Variants of a minibinder against a DUF2203 family protein

The binder covers a mixed surface on a DUF2203 family protein from Calditrichota: a helix face rich in aromatic and other nonpolar side chains, a neighbouring strand bearing both acidic and basic residues, and loops around the rim. All structures and effects on binding described here come from computation, and none has been measured.

Target sequence: MISPMMKFKKHFSVNEANTLITELKPIMQKIRNFTLILKEQGFDVYRGKFFPGFHPDTLDEFPPVYREMIELMHTVYTKGIEIKGLEQGLLDFPAMRNNGEEVYLCWKLDEEEIGFWHPLEGGFAGRKSIEDL

Starting minibinder, 69 residues: ESVHERIIKASAKIDSKEELLAYLDRVSKEYEKKLANGEDPDESEEVLILVPILRFLVRAGKKGKDIHQ

Here is the predicted structure of the unmutated complex.
């Protein structure tokens, strides 16, 4: 696979993604729970800080829950999976349709297994049944 | 090339922890603006989730060339 502009190096099959979901569910449950805990404490997960104008300068200034959450998120990213929603536990797996189109297999915590996909630009709202893959 | 790969490559060229954190702050501000304007919403959300991971790793002592992927 080469130079014609593929967006991703790694593409998942439905079967491969479903195999990983077994171990990803508890990870994403923790990420969601930690996100909610940090939000309740006034910590902005996306900016890594409390309140506008107060920025942690050292690791000791971060909530311990934030360190664990980031390590879990990093684990997901190193598998080639994209996190698209922290509170929803929403994941997108780069994949390819039989016609050669790059897409995302789409899964969130409430779902037992991969049941949907969407175009790279379509997002969760544009999800289509896996039967149409 | 994905946007996160571009960010990783740019980060790898920066040796200074201070400059790397400043770079990541600029990336966050750019994509916050894009998301607010409805520009590339899927990519913008991915970047905004990715940058906190990178920022944390940098503060933990990772060099630009070592911040994964």
């Amino acid at each position: 696979m080469i130079s014609p502009m593929m967006k991703f190096k790694k593409h998942f099959s439905v079967n491969e993604a479903n195999t990983l979901i077994t171990e990803l569910k508890p990870i994403m449950q923790k990420i969601r729970n930690f996100t909610l805990i940090l939000k309740e404490q006034g910590f902005d997960v996306y900016r890594g800080k409390f309140f506008p104008g107060f920025h942690p300068d050292t690791l000791d200034e971060f909530p311990p829950v934030y360190r664990e959450m980031i390590e879990l998120m990093h684990t997901v990213y190193t598998k080639g999976i994209e996190i698209k929603g922290l509170e929803q536990g929403l994941l997108d797996f780069p994949a390819m349709r039989n016609n050669g189109e790059e897409v995302y297999l789409c899964w969130k915590l409430d779902e037992e297994e991969i049941g949907f996909w969407h175009p790279l630009e379509g997002g969760f709202a544009g999800r289509k049944s896996i039967e149409d893959l | 090339e994905s946007v996160h790969e571009r960010i990783i490559k740019a980060s790898a060229k920066i040796d200074s922890k201070e400059e790397l954190l400043a770079y990541l702050d600029r990336v966050s501000k750019e994509y916050e603006k894009k998301l607010a304007n409805g520009e590339d919403p899927d990519e913008s959300e991915e970047v905004l989730i990715l940058v906190p991971i990178l920022r944390f790793l940098v503060r933990a002592g990772k060099k630009g060339k070592d911040i994964h992927q």

The starting binder engages mainly through its third helix. Its I53 lies against target I70, M73, H74 and Y77, its F56 against target L59, F62, Y66, R67 and I70, and its I49 against target Y46, I83 and K84. Each candidate carries one replacement and is compared with the current lead, the best design up to that point.

The first candidate, E46N, comes out far ahead of the starting design in the prediction. In the binder's third helix, E46 rests against target E82 and K84, which puts its negative charge beside that of E82. Asparagine keeps both contacts and hydrogen bonds to E82, while binder E45 settles against target K84. The gain probably comes from exchanging a repelled carboxylate for a neutral amide that can donate a hydrogen bond. This candidate becomes the current lead.

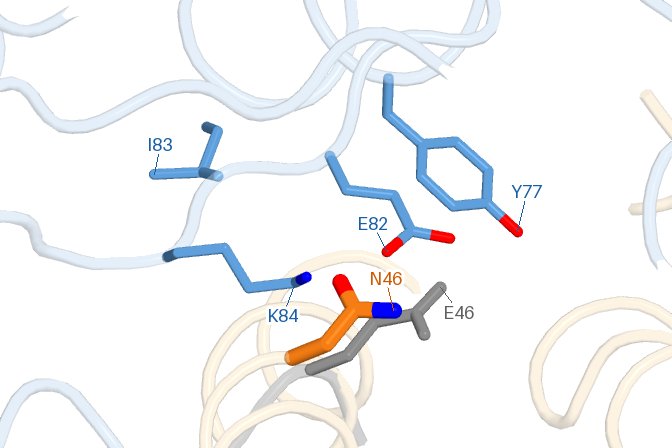
Binder replacement E46N, with the old side chain in gray, the new one in orange, and target Y77, E82, I83 and K84 in blue. In every panel, a dashed line is a polar contact in that particular model; the text goes by what most predictions agree on, which may be fewer bonds.

H68F, in the binder's C-terminal loop, is predicted to be strongly deleterious. The histidine has no lasting contact with the target, whereas phenylalanine lies against target H74, Y77 and T78. Binder I53 also reaches target I70, and the backbone of binder I67 bonds to target H74. However, target K84 loses its salt bridge with binder D42 and its contact with binder E45. Those losses may outweigh the gains, even though D42 also leaves the negative charge of target D92. The lead is unchanged.

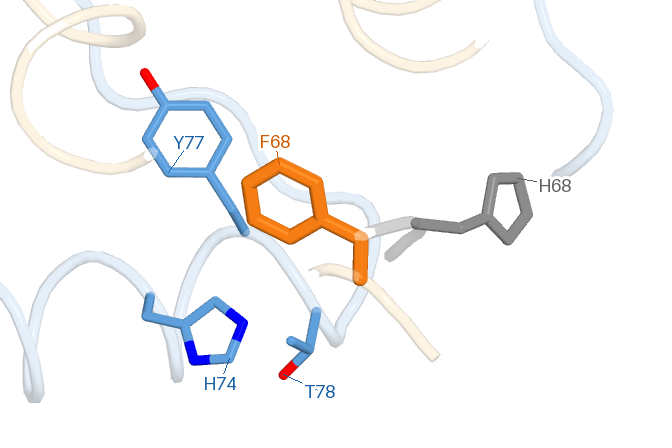
H68F beside target H74, Y77 and T78, with the old binder overlaid on the new pose.

With L57Y, in the third helix, predicted affinity rises sharply. Leucine contacts only target H74, but tyrosine spans both I70 and H74, and binder I53 gains contact with I70 too. The larger, flat ring plausibly covers this stretch of the target helix more completely. The replacement is kept, making E46N/L57Y the current lead.

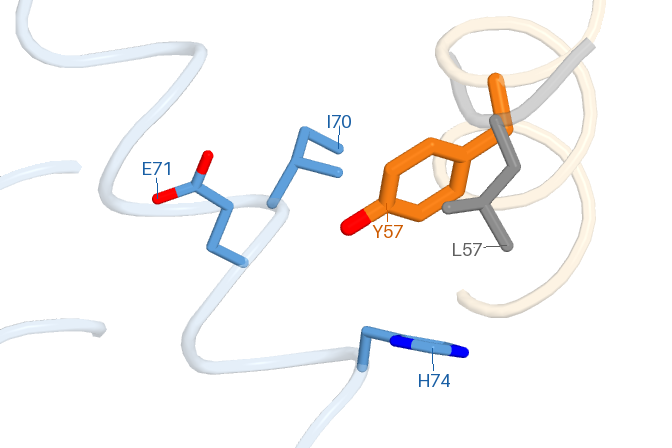
L57Y with target I70, E71 and H74.

H4N, in the first helix, is predicted to be neutral. Histidine leans on target Y77 and hydrogen bonds to it, while the smaller asparagine only grazes target Y77 and E82. Binder N46 meanwhile loses its hydrogen bond to E82 and forms a backbone bond to Y77. The polar contacts here seem able to rearrange at little cost, and the lead retains H4.

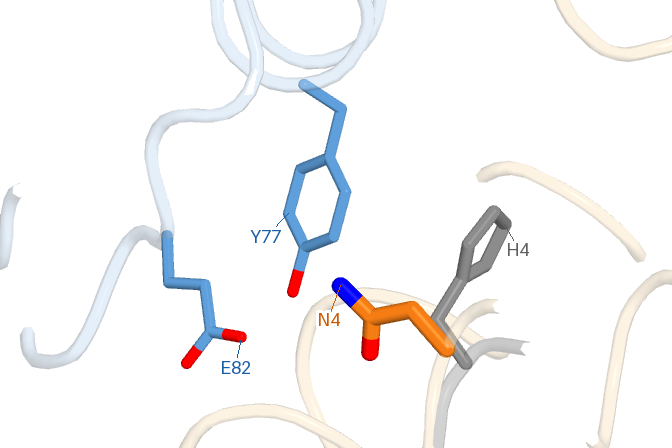
H4N near target Y77 and E82.

A60Q comes out level with the current lead in the prediction and is not adopted. In this lead, the alanine in the third helix makes no consistent target contact. Glutamine is long enough to hydrogen bond to target R67, but a bond between flexible side chains may only repay the cost of ordering them and displacing water.

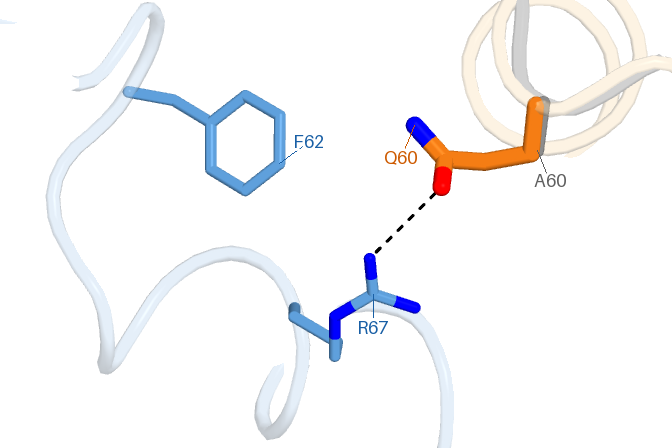
A60Q with target F62 and R67.

The candidate bearing V3Q underperforms in silico and is set aside. Neither valine nor glutamine at this first-helix position holds a contact with the target. Elsewhere, binder L50 comes away from target Y77, and the backbone of binder I67 gains a hydrogen bond to target H74. The effect appears indirect, and the contacts do not establish its cause.

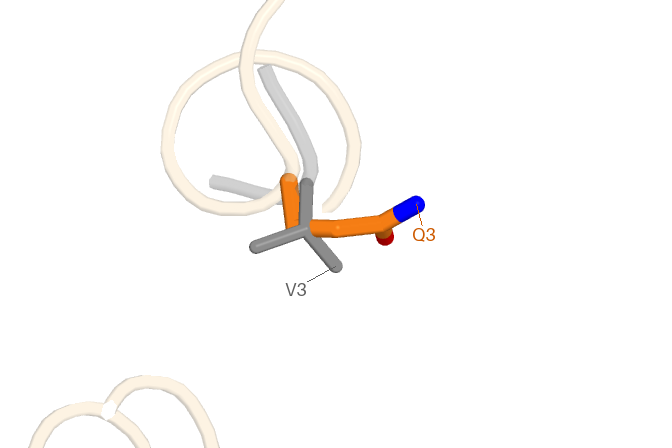
V3Q, with no target residue near enough to be drawn.

Predicted affinity falls with E32D, in the second helix. Both glutamate and aspartate form a salt bridge with target R47, and binder R59 even gains contact with target F62, so the contacts do not account for the drop. The shorter side chain may make the bridge with poorer geometry, and aspartate is generally less suited to helices. E32 stays.

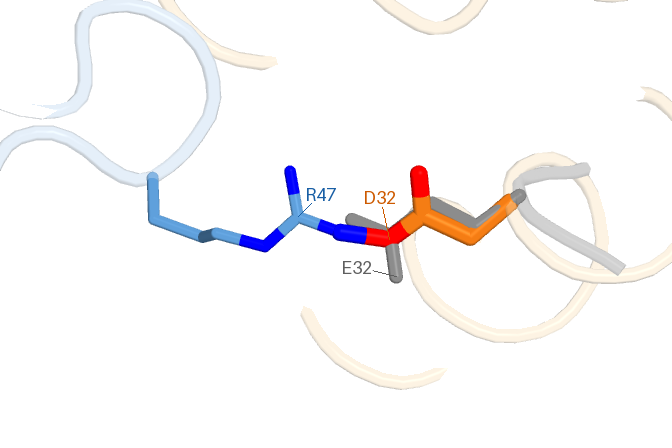
E32D next to target R47.

H68F, this time added to E46N/L57Y, comes out ahead in the prediction. As before, phenylalanine replaces an unengaged histidine and meets target H74, Y77 and T78, and the backbone of binder I67 bonds to H74. Binder N46 adds a backbone hydrogen bond to Y77, while binder I53 loses touch with target I70. Here no contact with target K84 is lost. The two H68F candidates differ only at position 57, which suggests that Y57 lets the loop dock without a cost at the other end of the third helix. The current lead is now E46N/L57Y/H68F.

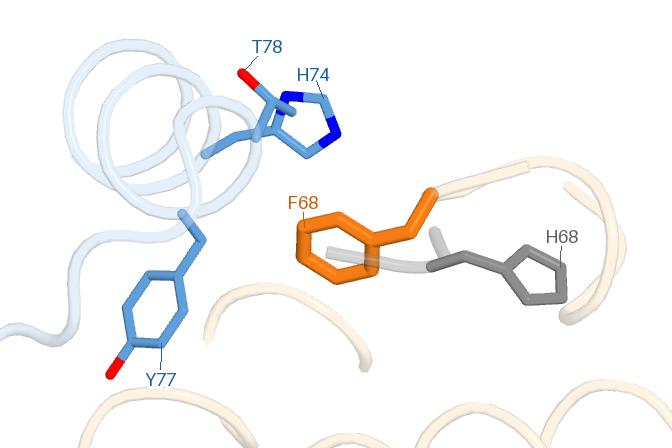
H68F and target H74, Y77 and T78, with the preceding binder superimposed on the new pose.

On this lead, A60Q is again predicted to be neutral. Glutamine makes the same hydrogen bond to target R67 where alanine has no regular partner. The matching result in two backgrounds suggests that this bond is worth little, and alanine remains.

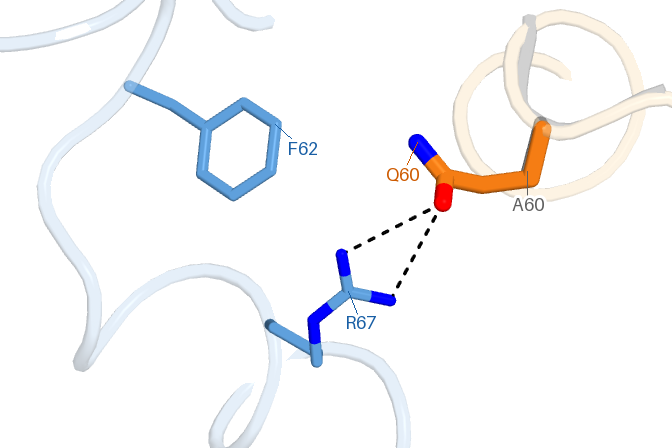
A60Q alongside target F62 and R67.

L50I, in the third helix, performs on a par with the current lead in silico. Either isomer rests against target Y77. Binder E1 gains a bond between its backbone and that of target K7, and binder H4 meets Y77, while binder S2 leaves target F8 and binder N46 loses its backbone bond to Y77. These shifts may cancel, and the lead keeps leucine.

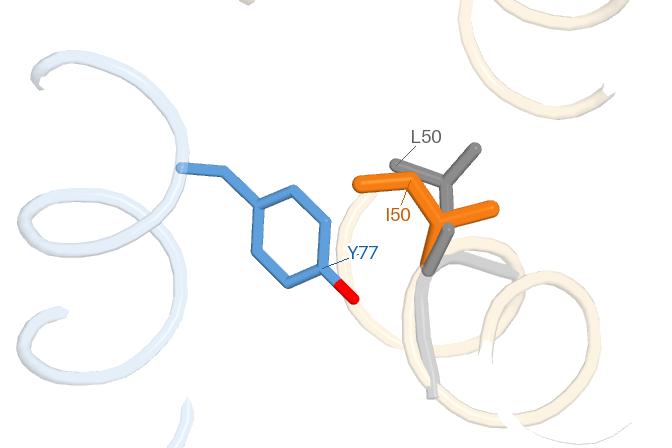
L50I beside target Y77.

Predicted affinity holds steady with E45D, also in the third helix. Glutamate only skims target Y46 and K84, whereas aspartate sits more firmly against K84. The charge is the same either way, which may be why the closer contact matters little. The replacement is not carried forward.

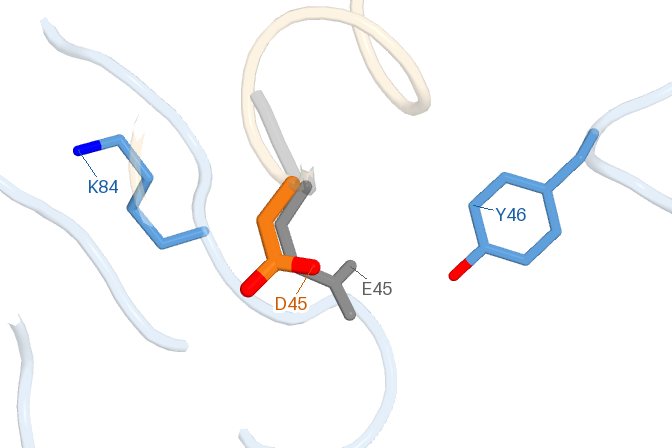
E45D with target Y46 and K84.

At the binder's N-terminus, E1Q makes no appreciable difference in the prediction and is left out. Glutamate and glutamine both make only glancing contact with target M6 and K7, so the charge at this loop position seems unimportant.

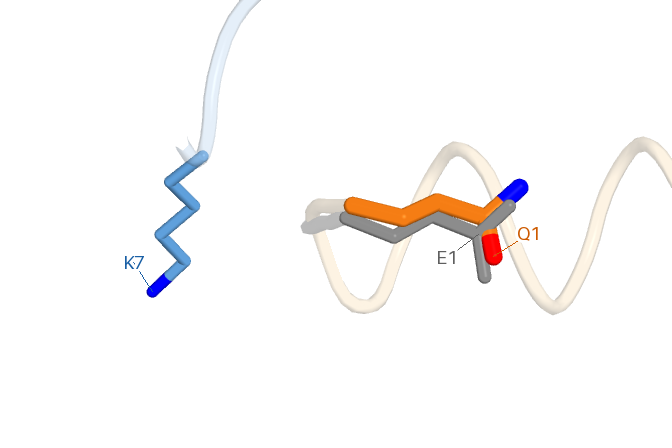
E1Q near target K7.

I67Q, in the C-terminal loop, is predicted to be deleterious. The hydrogen bond to target H74 survives, since it is made by the binder's backbone. However, neighbouring F68 loses contact with target T78 and binder N46 loses its backbone bond to target Y77, although binder I53 regains target I70. Isoleucine may help position the loop in a way that flexible, polar glutamine does not. The lead keeps I67.

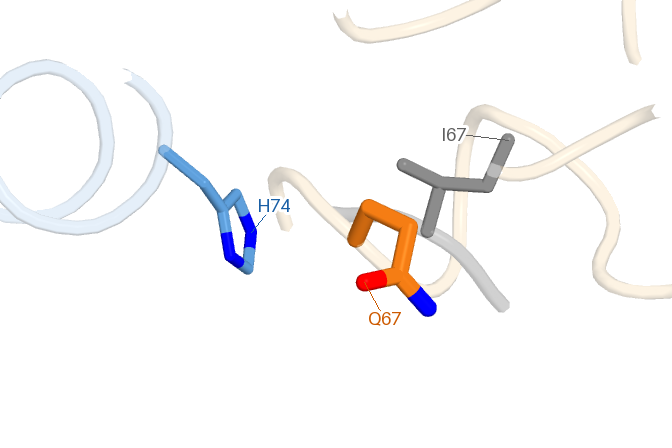
I67Q next to target H74.

E5L, in the first helix, comes out neither ahead nor behind in the prediction. Glutamate brushes target K7 and K9, and leucine brushes only K7. Farther away, binder D42 gains a hydrogen bond to the backbone of target F124, and binder R59 loses its bond to that of target G48. Position 5 is probably too peripheral for either side chain to contribute much, and the lead stands.

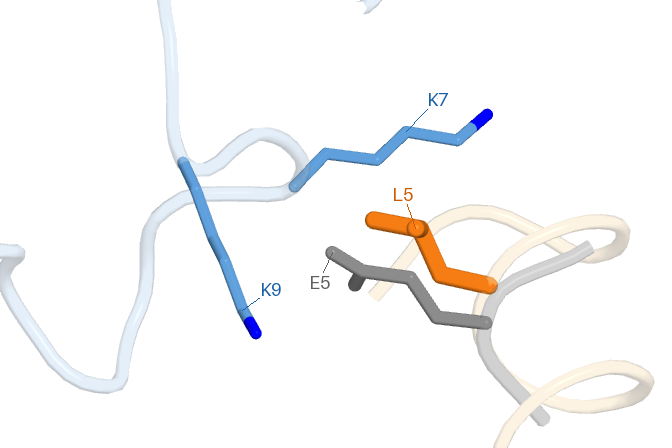
E5L with target K7 and K9.

The I53H candidate underperforms by a wide margin in silico and is dropped. In the middle of the third helix, isoleucine nestles among target M73, H74 and Y77. Histidine keeps these neighbours, adds target I70 and hydrogen bonds to H74, and binder H4, I49 and F56 pick up contacts as well. Binder N46, though, loses its hydrogen bonding to Y77 and its close fit against target E82. A likely reading is that burying a polar ring in this largely nonpolar patch, and disturbing N46, costs more than the added contacts return.

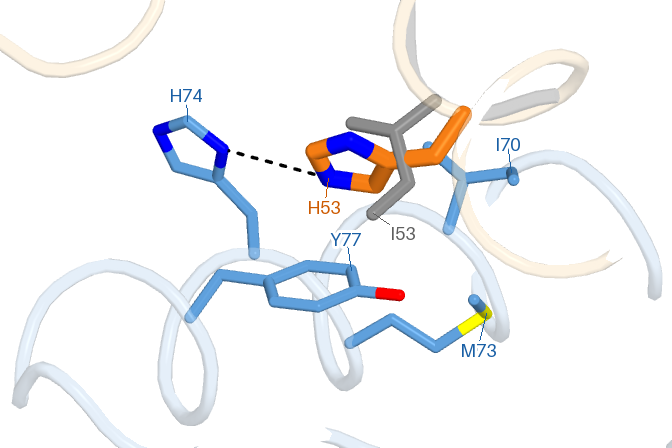
I53H among target I70, M73, H74 and Y77.

D42E, early in the third helix, leaves predicted affinity about where it is. Aspartate forms a salt bridge with target K84 and touches target G123. Glutamate keeps G123 but trades K84 for target F124, lying against it and bonding to its backbone. Both acids sit near the negative charge of target D92. Among other shifts, binder I49 leaves K84, and binder R59 swaps its bond to target G48 for a salt bridge with target E61. The exchanges appear to balance, and D42 is retained.

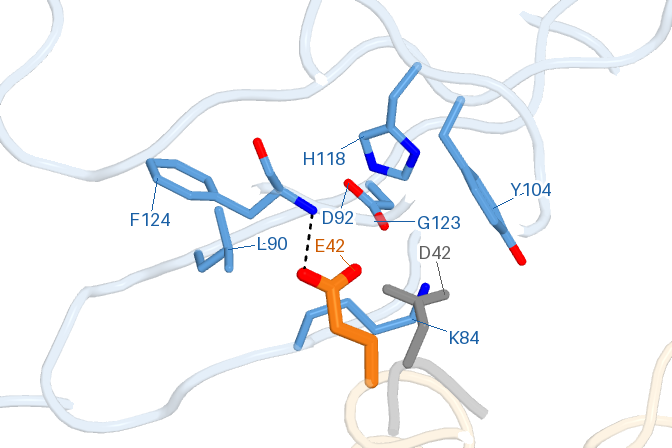
D42E with target K84, L90, D92, Y104, H118, G123 and F124.

The best design of the series is E46N/L57Y/H68F. It comes out far ahead of the start in the prediction, and its interface is modelled with confidence.

Final sequence: ESVHERIIKASAKIDSKEELLAYLDRVSKEYEKKLANGEDPDESENVLILVPILRFYVRAGKKGKDIFQ

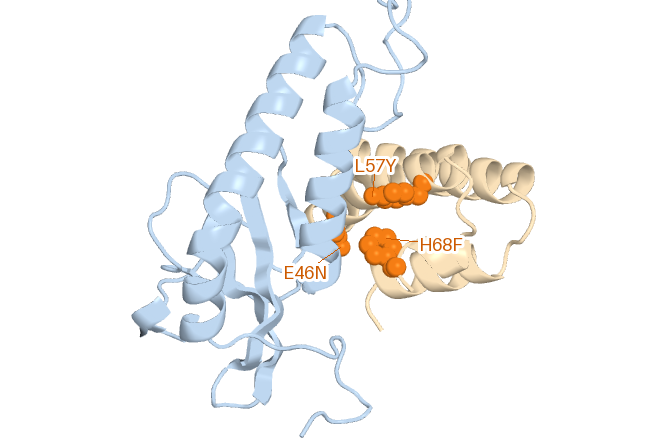
The whole final complex, with the target in pale blue, the binder in pale orange, and side chains that differ from the start as orange spheres.

Against this target, the predictions favor a nonpolar and aromatic face along the helix that carries target I70, M73, H74 and Y77. Binder position 53 strongly prefers isoleucine to histidine, and position 57 strongly prefers tyrosine to leucine. Phenylalanine at binder position 68 extends the coverage to target T78, but is favored only in the candidate that also has Y57. Binder I49 and F56 make broad contacts too, though no replacement tests them, and position 50 accepts leucine or isoleucine.

Around that core, the predictions favor a neutral hydrogen-bonding asparagine at binder position 46, facing target E82, and glutamate over aspartate at position 32, facing target R47. They argue against an acid at 46, a polar ring at 53, and glutamine in place of binder V3 or I67, whose side chains seem to matter indirectly. The replacements tried at binder positions 1, 4, 5, 42, 45 and 60 make little predicted difference, even when they add a hydrogen bond.